Researcher: What surface does this 73-residue minibinder cover on its target, a TIGR01244 family protein from Bartonella?
Target: MTIREIDEDVFVSGQITEEFVDELAQAGFKTIICNRPDKEETTQIDFARIKEKAEKCGMDVYYIPVSPPQLEQATIDHMQTTLQSAKKPILAYCRSGSRSSQLYQLIKNQTTIDKPHCP
Starting binder: QIDLIKTLLQILERYMRRGNARKAKETLIRLRNLIRKFYKLGKFASKRELREFKRYRRMYKRLLREYKRQFGA

Predicted starting complex, target first:
């Protein structure tokens, strides 16, 4: 199980387990975002199991599934609103972390254009 | 549990190499909390896991000293 930091206190990963949720809580993570629709694979751990464990550990948890190839504006808006208020550090997951990373980067690019920052 | 410690140590080394003292310090704090909790609870399934934990704890201590040397003047 490998996490990647894609921005300050924003991490992505592939599918997680209840045991990993406990480890995230021990490491001080505050928010889990699931970008993986339930039932993508027959052996997949359903969001409800991750949610139950996260809540028992005192973490916030959100279900914002991304079903390729379409990325609906409603999904983008939901993720953006969630990211604005979510307690950090955040772990967002899907099957491999790729969808989570791409959705985050899309939103970051949309919201930082008018800031006076050098690249 | 040991996998997360290993991953955070790798992230810490990267931040130190890149000179990002703030993120290195934050990562050190996360490592400290995780290592301290595992040590107090003694929840090792095997002698191999205990050996790996002790190795990563030593690496954490070494990297903490290097952090102080590099950024803590």
């Amino acid at each position: 199980m490998t996490i990647r930091e894609i921005d300050e206190d924003v991490f992505v990963s592939g599918q997680i387990t209840e045991e990993f949720v406990d480890e995230l809580a021990q490491a001080g993570f505050k928010t889990i975002i699931c970008n993986r629709p339930d039932k993508e694979e027959t052996t997949q751990i359903d969001f409800a199991r991750i949610k139950e464990k996260a809540e028992k550990c005192g973490m916030d948890v959100y279900y914002i599934p991304v079903s390729p190839p379409q990325l609906e504006q409603a999904t983008i808006d939901h993720m953006q609103t969630t990211l604005q208020s979510a307690k950090k550090p955040i772990l967002a997951y899907c099957r491999s972390g790729s969808r989570s990373s791409q959705l985050y980067q899309l939103i970051k690019n949309q919201t930082t254009i008018d800031k006076p920052h050098c690249p | 549990q040991i996998d997360l410690i290993k991953t955070l140590l790798q992230i810490l080394e990267r931040y130190m190499r890149r000179g990002n003292a703030r993120k290195a310090k934050e990562t050190l704090i996360r490592l400290r909390n995780l290592i301290r909790k595992f040590y107090k609870l003694g929840k090792f399934a095997s002698k191999r896991e205990l050996r790996e934990f002790k190795r990563y704890r030593r690496m954490y201590k070494r990297l903490l000293r290097e952090y102080k040397r590099q950024f803590g003047a």

Modeller: Two binder helices lie across a hydrophobic patch that includes target Ile3, Phe20 and Leu24, bordered by acidic Glu5, Glu8, Asp9 and Glu23. All structures and outcomes here are computed predictions, untested by experiment.

Researcher: Binder Gln1 contacts target Glu23, binder Leu4 covers that patch, and binder Lys23 forms salt bridges with target Glu5 and Asp9. Do Q1Y, L4M and K23Y together gain affinity?

Modeller: No, predicted affinity falls, so the start remains the baseline. No reliable bound arrangement emerges, leaving no contacts to explain the loss.

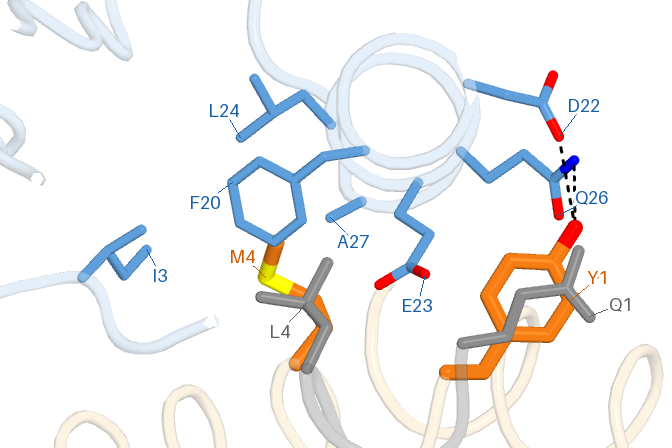
L4M and Q1Y are shown near target Ile3, Phe20, Glu23 and Leu24, with old side chains gray, new ones orange and target residues blue. In every panel, a dashed line is a polar contact in that particular model; the description keeps to bonds found in a majority of the models.

Researcher: Suppose L4V, Y15R and R22N were present, replacing that leucine and the binder's partners for target Glu5 and Glu8. Would this be a poorer binder?

Modeller: Yes, it is predicted to be poorer, and is dropped. Its placement is also uncertain, and no single substitution can be blamed.

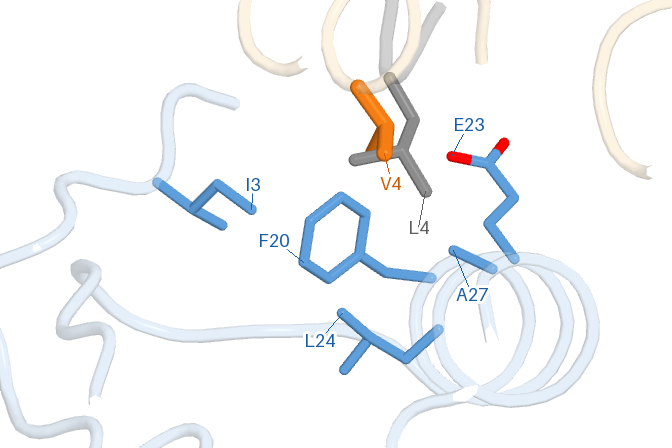
L4V is shown among target Ile3, Phe20, Glu23, Leu24 and Ala27.

Researcher: Binder Gln1, in the terminal loop, rests against target Glu23 and makes a backbone hydrogen bond to it. Is the Q1S variant a stronger binder?

Modeller: Yes, far stronger in the prediction, and it becomes the baseline. Serine keeps only the hydrogen bond. Binder Thr7 now bonds to the backbone of target Ile3, and binder Ile11 meets target Glu5 and Phe11, though salt bridges from binder Lys23 to target Glu5 and binder Arg30 to target Asp9 disappear. The smaller residue may let helix 1 settle against the target's strands.

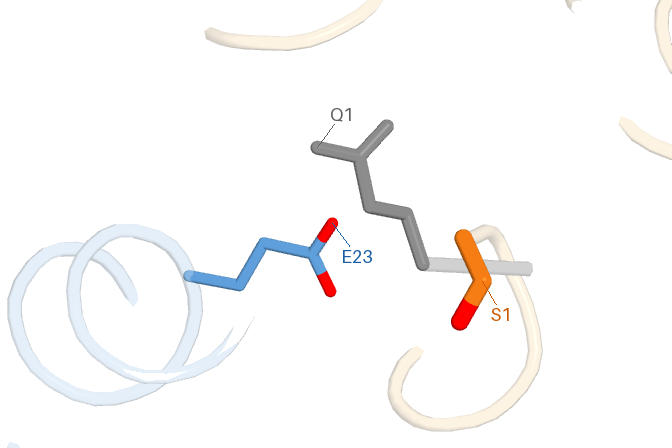
Q1S is shown beside target Glu23, with the old binder laid onto the new pose.

Researcher: Binder Glu26, in helix 2, sits near the like charge of target Asp9. How would you characterise the impact of E26Y on the bound state?

Modeller: The modelled complex is greatly destabilised, so glutamate stays. Tyrosine finds no lasting partner. Removing a repulsion would ordinarily help, and the contacts don't explain this result.

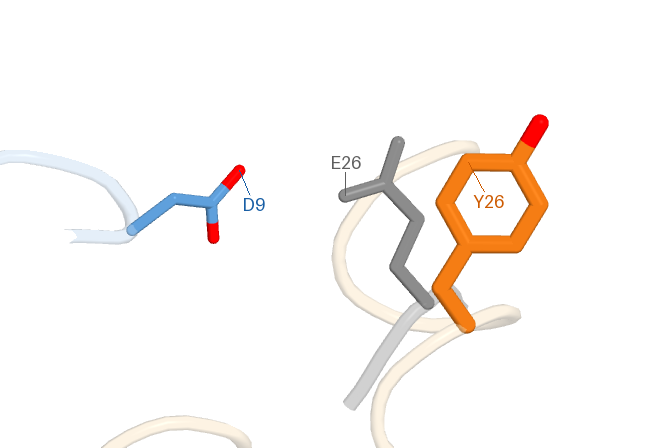
E26Y is shown near target Asp9.

Researcher: Binder Phe38, in helix 2, leans on target Glu23. After F38K, is binding more or less avid?

Modeller: Apparently neither; predicted binding is about the same, and the baseline stands. Lysine only grazes target Glu19, while binder Lys37 loses a salt bridge to target Asp22. The aromatic ring seems dispensable.

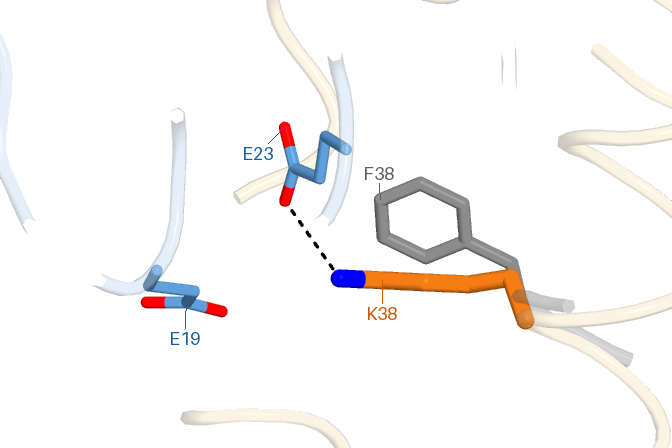
F38K is shown with target Glu19 and Glu23.

Researcher: Binder Arg14 pairs with target Glu5, binder Lys23 with target Asp9, and binder Asn33 touches target Gln26. Explain what R14P, K23Q and N33E do together.

Modeller: They severely impair predicted binding and are discarded. The binder sits differently, with its Pro14 against target Glu5 and Phe11. Those salt bridges vanish, and binder Glu33 has no stable contact. Proline may distort helix 1, and a more negative binder probably suits this acidic surface less, but the effects aren't separable.

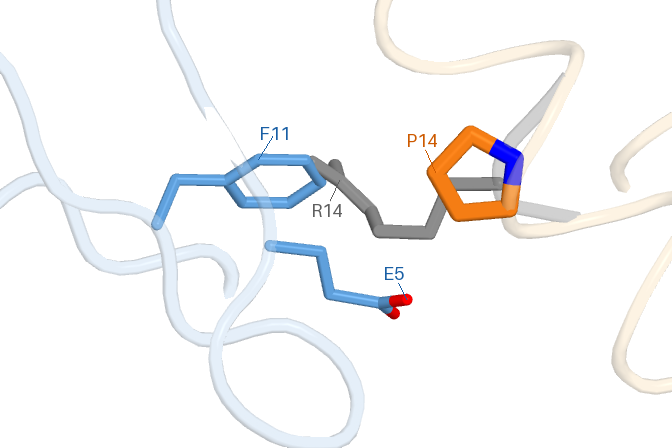
R14P is shown with target Glu5 and Phe11, with the old binder laid onto the new pose.

Researcher: Binder Ile11 touches target Glu5 and Phe11, binder Phe38 touches target Glu23, and binder Lys40 has no regular partner. Is I11V with F38K and K40R a gain-of-affinity combination?

Modeller: Yes, computed affinity improves, and all three carry forward. Binder Val11 keeps the same partners, Lys38 brushes target Glu19, and binder Arg40 stays free. Binder Leu4 gains target Phe29, while binder Thr7 and Leu8 reach target Phe11. Valine's smaller size may bring helix 1 closer. F38K alone changes little, but neither other substitution is isolated.

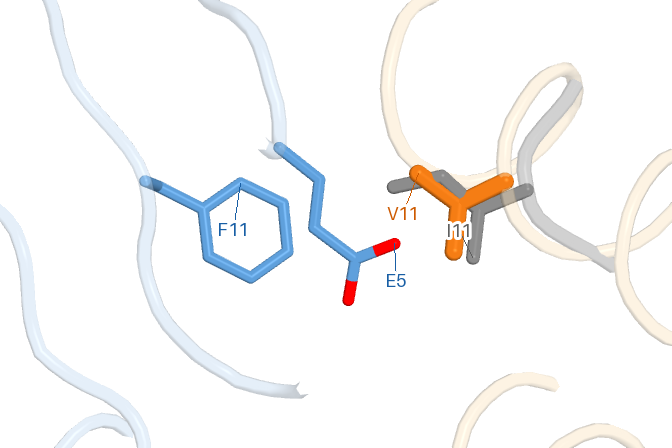
I11V is shown against target Glu5 and Phe11.

Researcher: Binder Asp3, in helix 1, hydrogen-bonds to the backbone of target Met1. Suppose D3I were present. Would the binder be poorer?

Modeller: No, it is predicted to be about as good, and aspartate stays. Isoleucine trades the bond for contact with target Phe20, while binder Leu4 loses target Ile3. These changes may cancel.

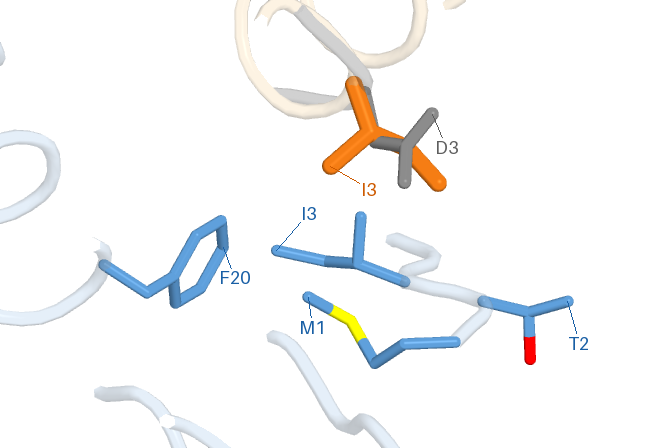
D3I is shown with target Met1, Thr2, Ile3 and Phe20.

Researcher: Binder Lys23, in helix 2, lies against target Glu8 and pairs with target Asp9. Is the variant with K23Y alone a stronger binder?

Modeller: No, it is predicted to be much weaker, so lysine remains. Tyrosine touches both acids and hydrogen-bonds to target Glu8, but cannot offset their charge, which may be the problem. Binder Arg22 also loses its salt bridge to target Glu8, and a new one from binder Arg30 to target Asp9 apparently fails to compensate.

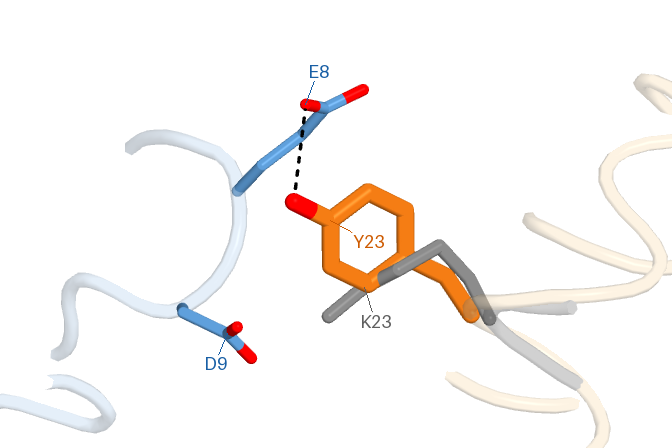
K23Y is shown beside target Glu8 and Asp9.

Researcher: Binder Lys37, in helix 2, rests on target Gln26. How does K37Y affect the bound state?

Modeller: The modelled bound state is stabilised, making this the baseline. Tyrosine still meets target Gln26, and neighbouring binder Lys38 now lies against target Glu23 and forms a salt bridge with it. The ring may offer a broader, firmer surface that helps position this part of the helix.

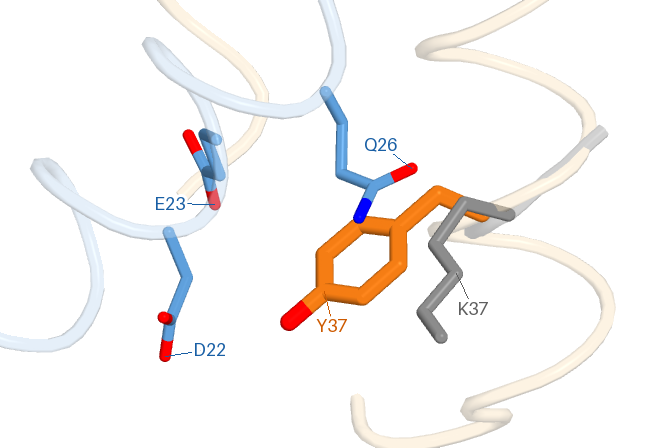
K37Y is shown with target Asp22, Glu23 and Gln26.

Researcher: Binder Ser46 lies in a loop, without sustained target contact. After S46D, is binding more or less avid?

Modeller: Neither, it seems; predicted binding hardly moves, and serine stays. Aspartate finds no partner either, probably being too distant for its charge to matter.

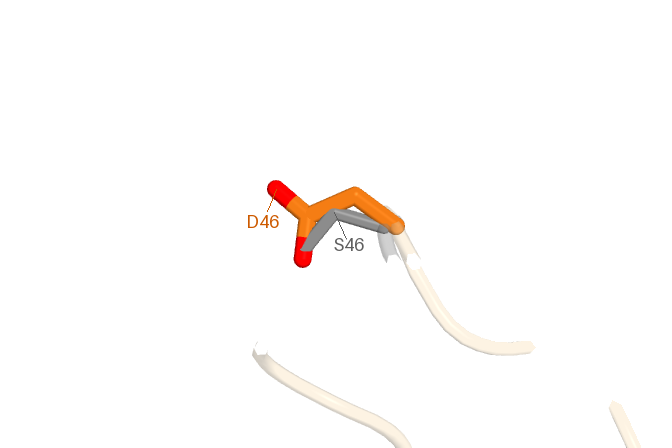
S46D is shown with no target residue close enough to draw.

Researcher: Binder Arg30, in helix 2, hydrogen-bonds to the backbones of target Ala27 and Gly28 and lies against target Ala27 and Pro89. Explain what R30Q does.

Modeller: It leaves computed binding essentially unchanged and isn't adopted. Glutamine retains only the bond and packing with target Ala27, suggesting that a neutral hydrogen-bond donor suffices here.

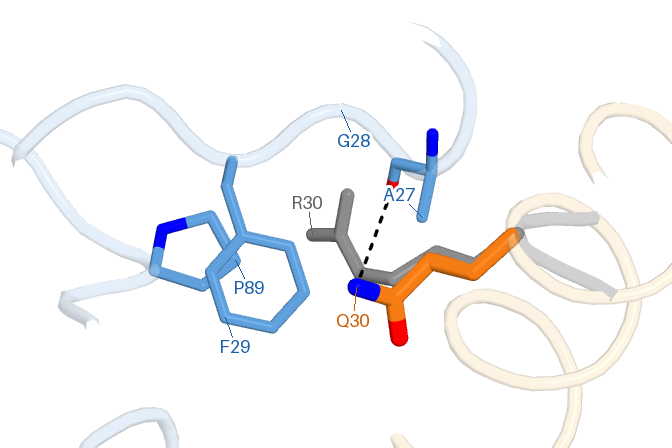
R30Q is shown with target Ala27, Gly28, Phe29 and Pro89.

Researcher: Binder Lys38 now pairs with target Glu23. Is K38V a gain-of-affinity substitution?

Modeller: No, expected affinity is about the same, so the baseline holds. Valine makes no persistent contact, while binder Tyr37 picks up target Asp22. That may compensate, or the salt bridge may contribute little.

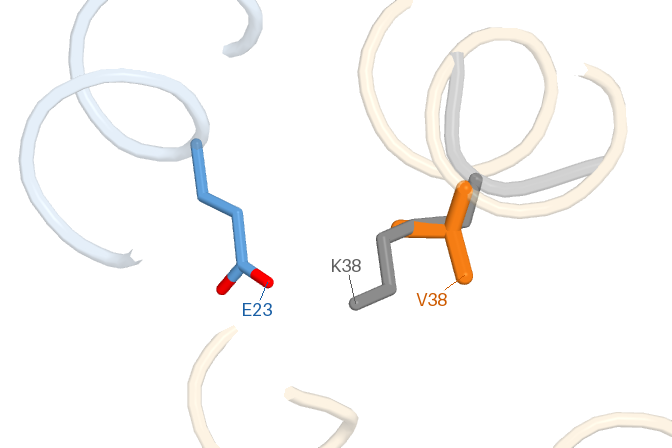
K38V is shown near target Glu23.

Researcher: Binder Leu4 nestles among target Ile3, Phe20, Glu23, Leu24 and Phe29. Binder Arg14 pairs with target Glu5, and binder Arg30 bonds to the target backbone. With L4V, R14N and R30W, would the binder be poorer?

Modeller: Yes, far poorer by prediction, and the variant is dropped. Valine reaches only target Phe20, asparagine loses the salt bridge, and tryptophan touches target Phe11, Ala27 and Pro89 without the backbone bonds. Valine probably underfills the patch, consistent with both L4V variants faring worse, though neither isolates it.

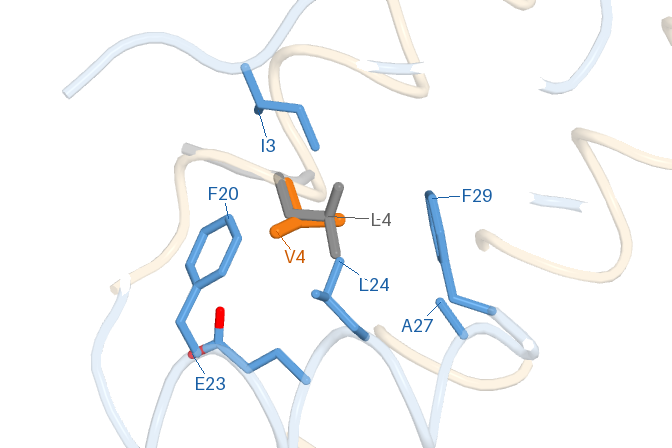
L4V is shown among target Ile3, Phe20, Glu23, Leu24, Ala27 and Phe29.

Researcher: Binder Arg22, in helix 2, only skims target Glu8 in this baseline. Is the R22N variant stronger?

Modeller: No, it is predicted to bind about as well, and arginine stays. Asparagine loses that contact, which is presumably too marginal to matter.

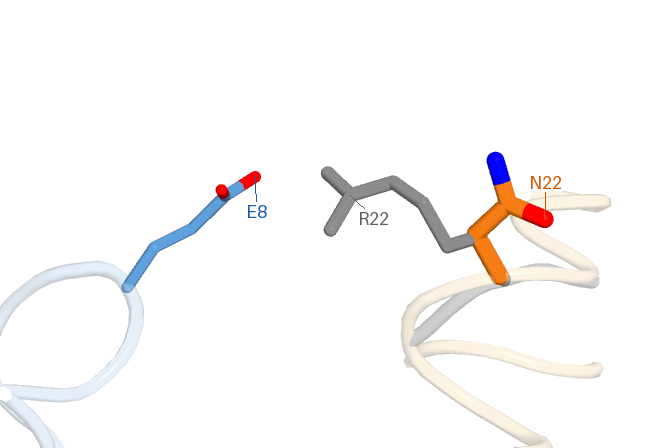
R22N is shown near target Glu8.

Researcher: Binder Asp3 still bonds to the backbone of target Met1. How would you characterise the impact of D3A?

Modeller: The modelled bound state is about as stable, and the baseline is kept. Alanine just brushes target Met1 and Ile3. Together with D3I, this suggests the hydrogen bond is dispensable.

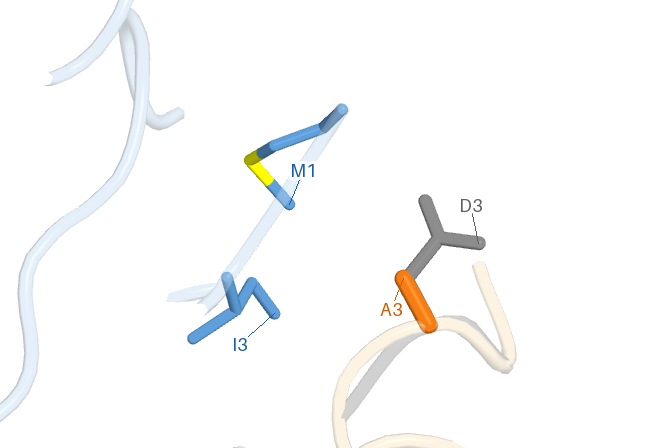
D3A is shown beside target Met1 and Ile3.

Researcher: Which design is best overall?

Modeller: The one carrying Q1S, I11V, K37Y, F38K and K40R, predicted to bind far better than the start.
Final binder: SIDLIKTLLQVLERYMRRGNARKAKETLIRLRNLIRYKYRLGKFASKRELREFKRYRRMYKRLLREYKRQFGA

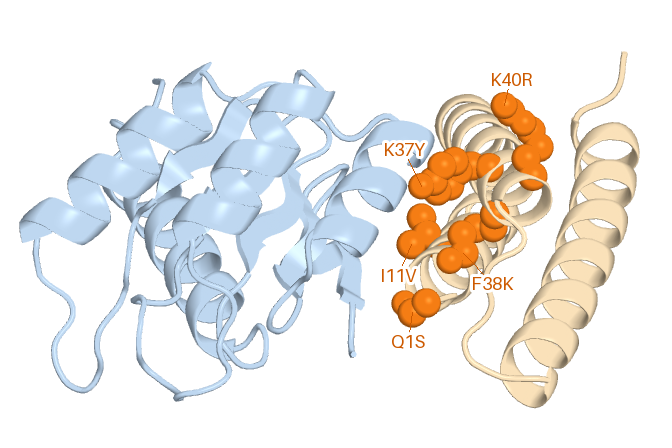
The whole final complex is shown with the target pale blue, the binder pale orange and side chains that differ from the start as orange spheres.

Researcher: What does this target want from a binder?

Modeller: The predictions favor close hydrophobic packing along helix 1: binder Leu4 in the patch around target Phe20, and binder Thr7, Leu8 and Val11 against target Phe11. They favor a small residue, serine, at binder position 1 and a tyrosine at 37 against target Gln26. Along the acidic edge they favor positive charge, most clearly binder Lys23 at target Asp9, and probably binder Arg14 at target Glu5.

Binder positions 3, 22, 30, 38 and 46 tolerate the single substitutions described. The predictions argue against tyrosine at binder positions 23 and 26. Less certainly, since the evidence comes from combined substitutions, they also disfavor shortening binder Leu4 or putting proline into helix 1.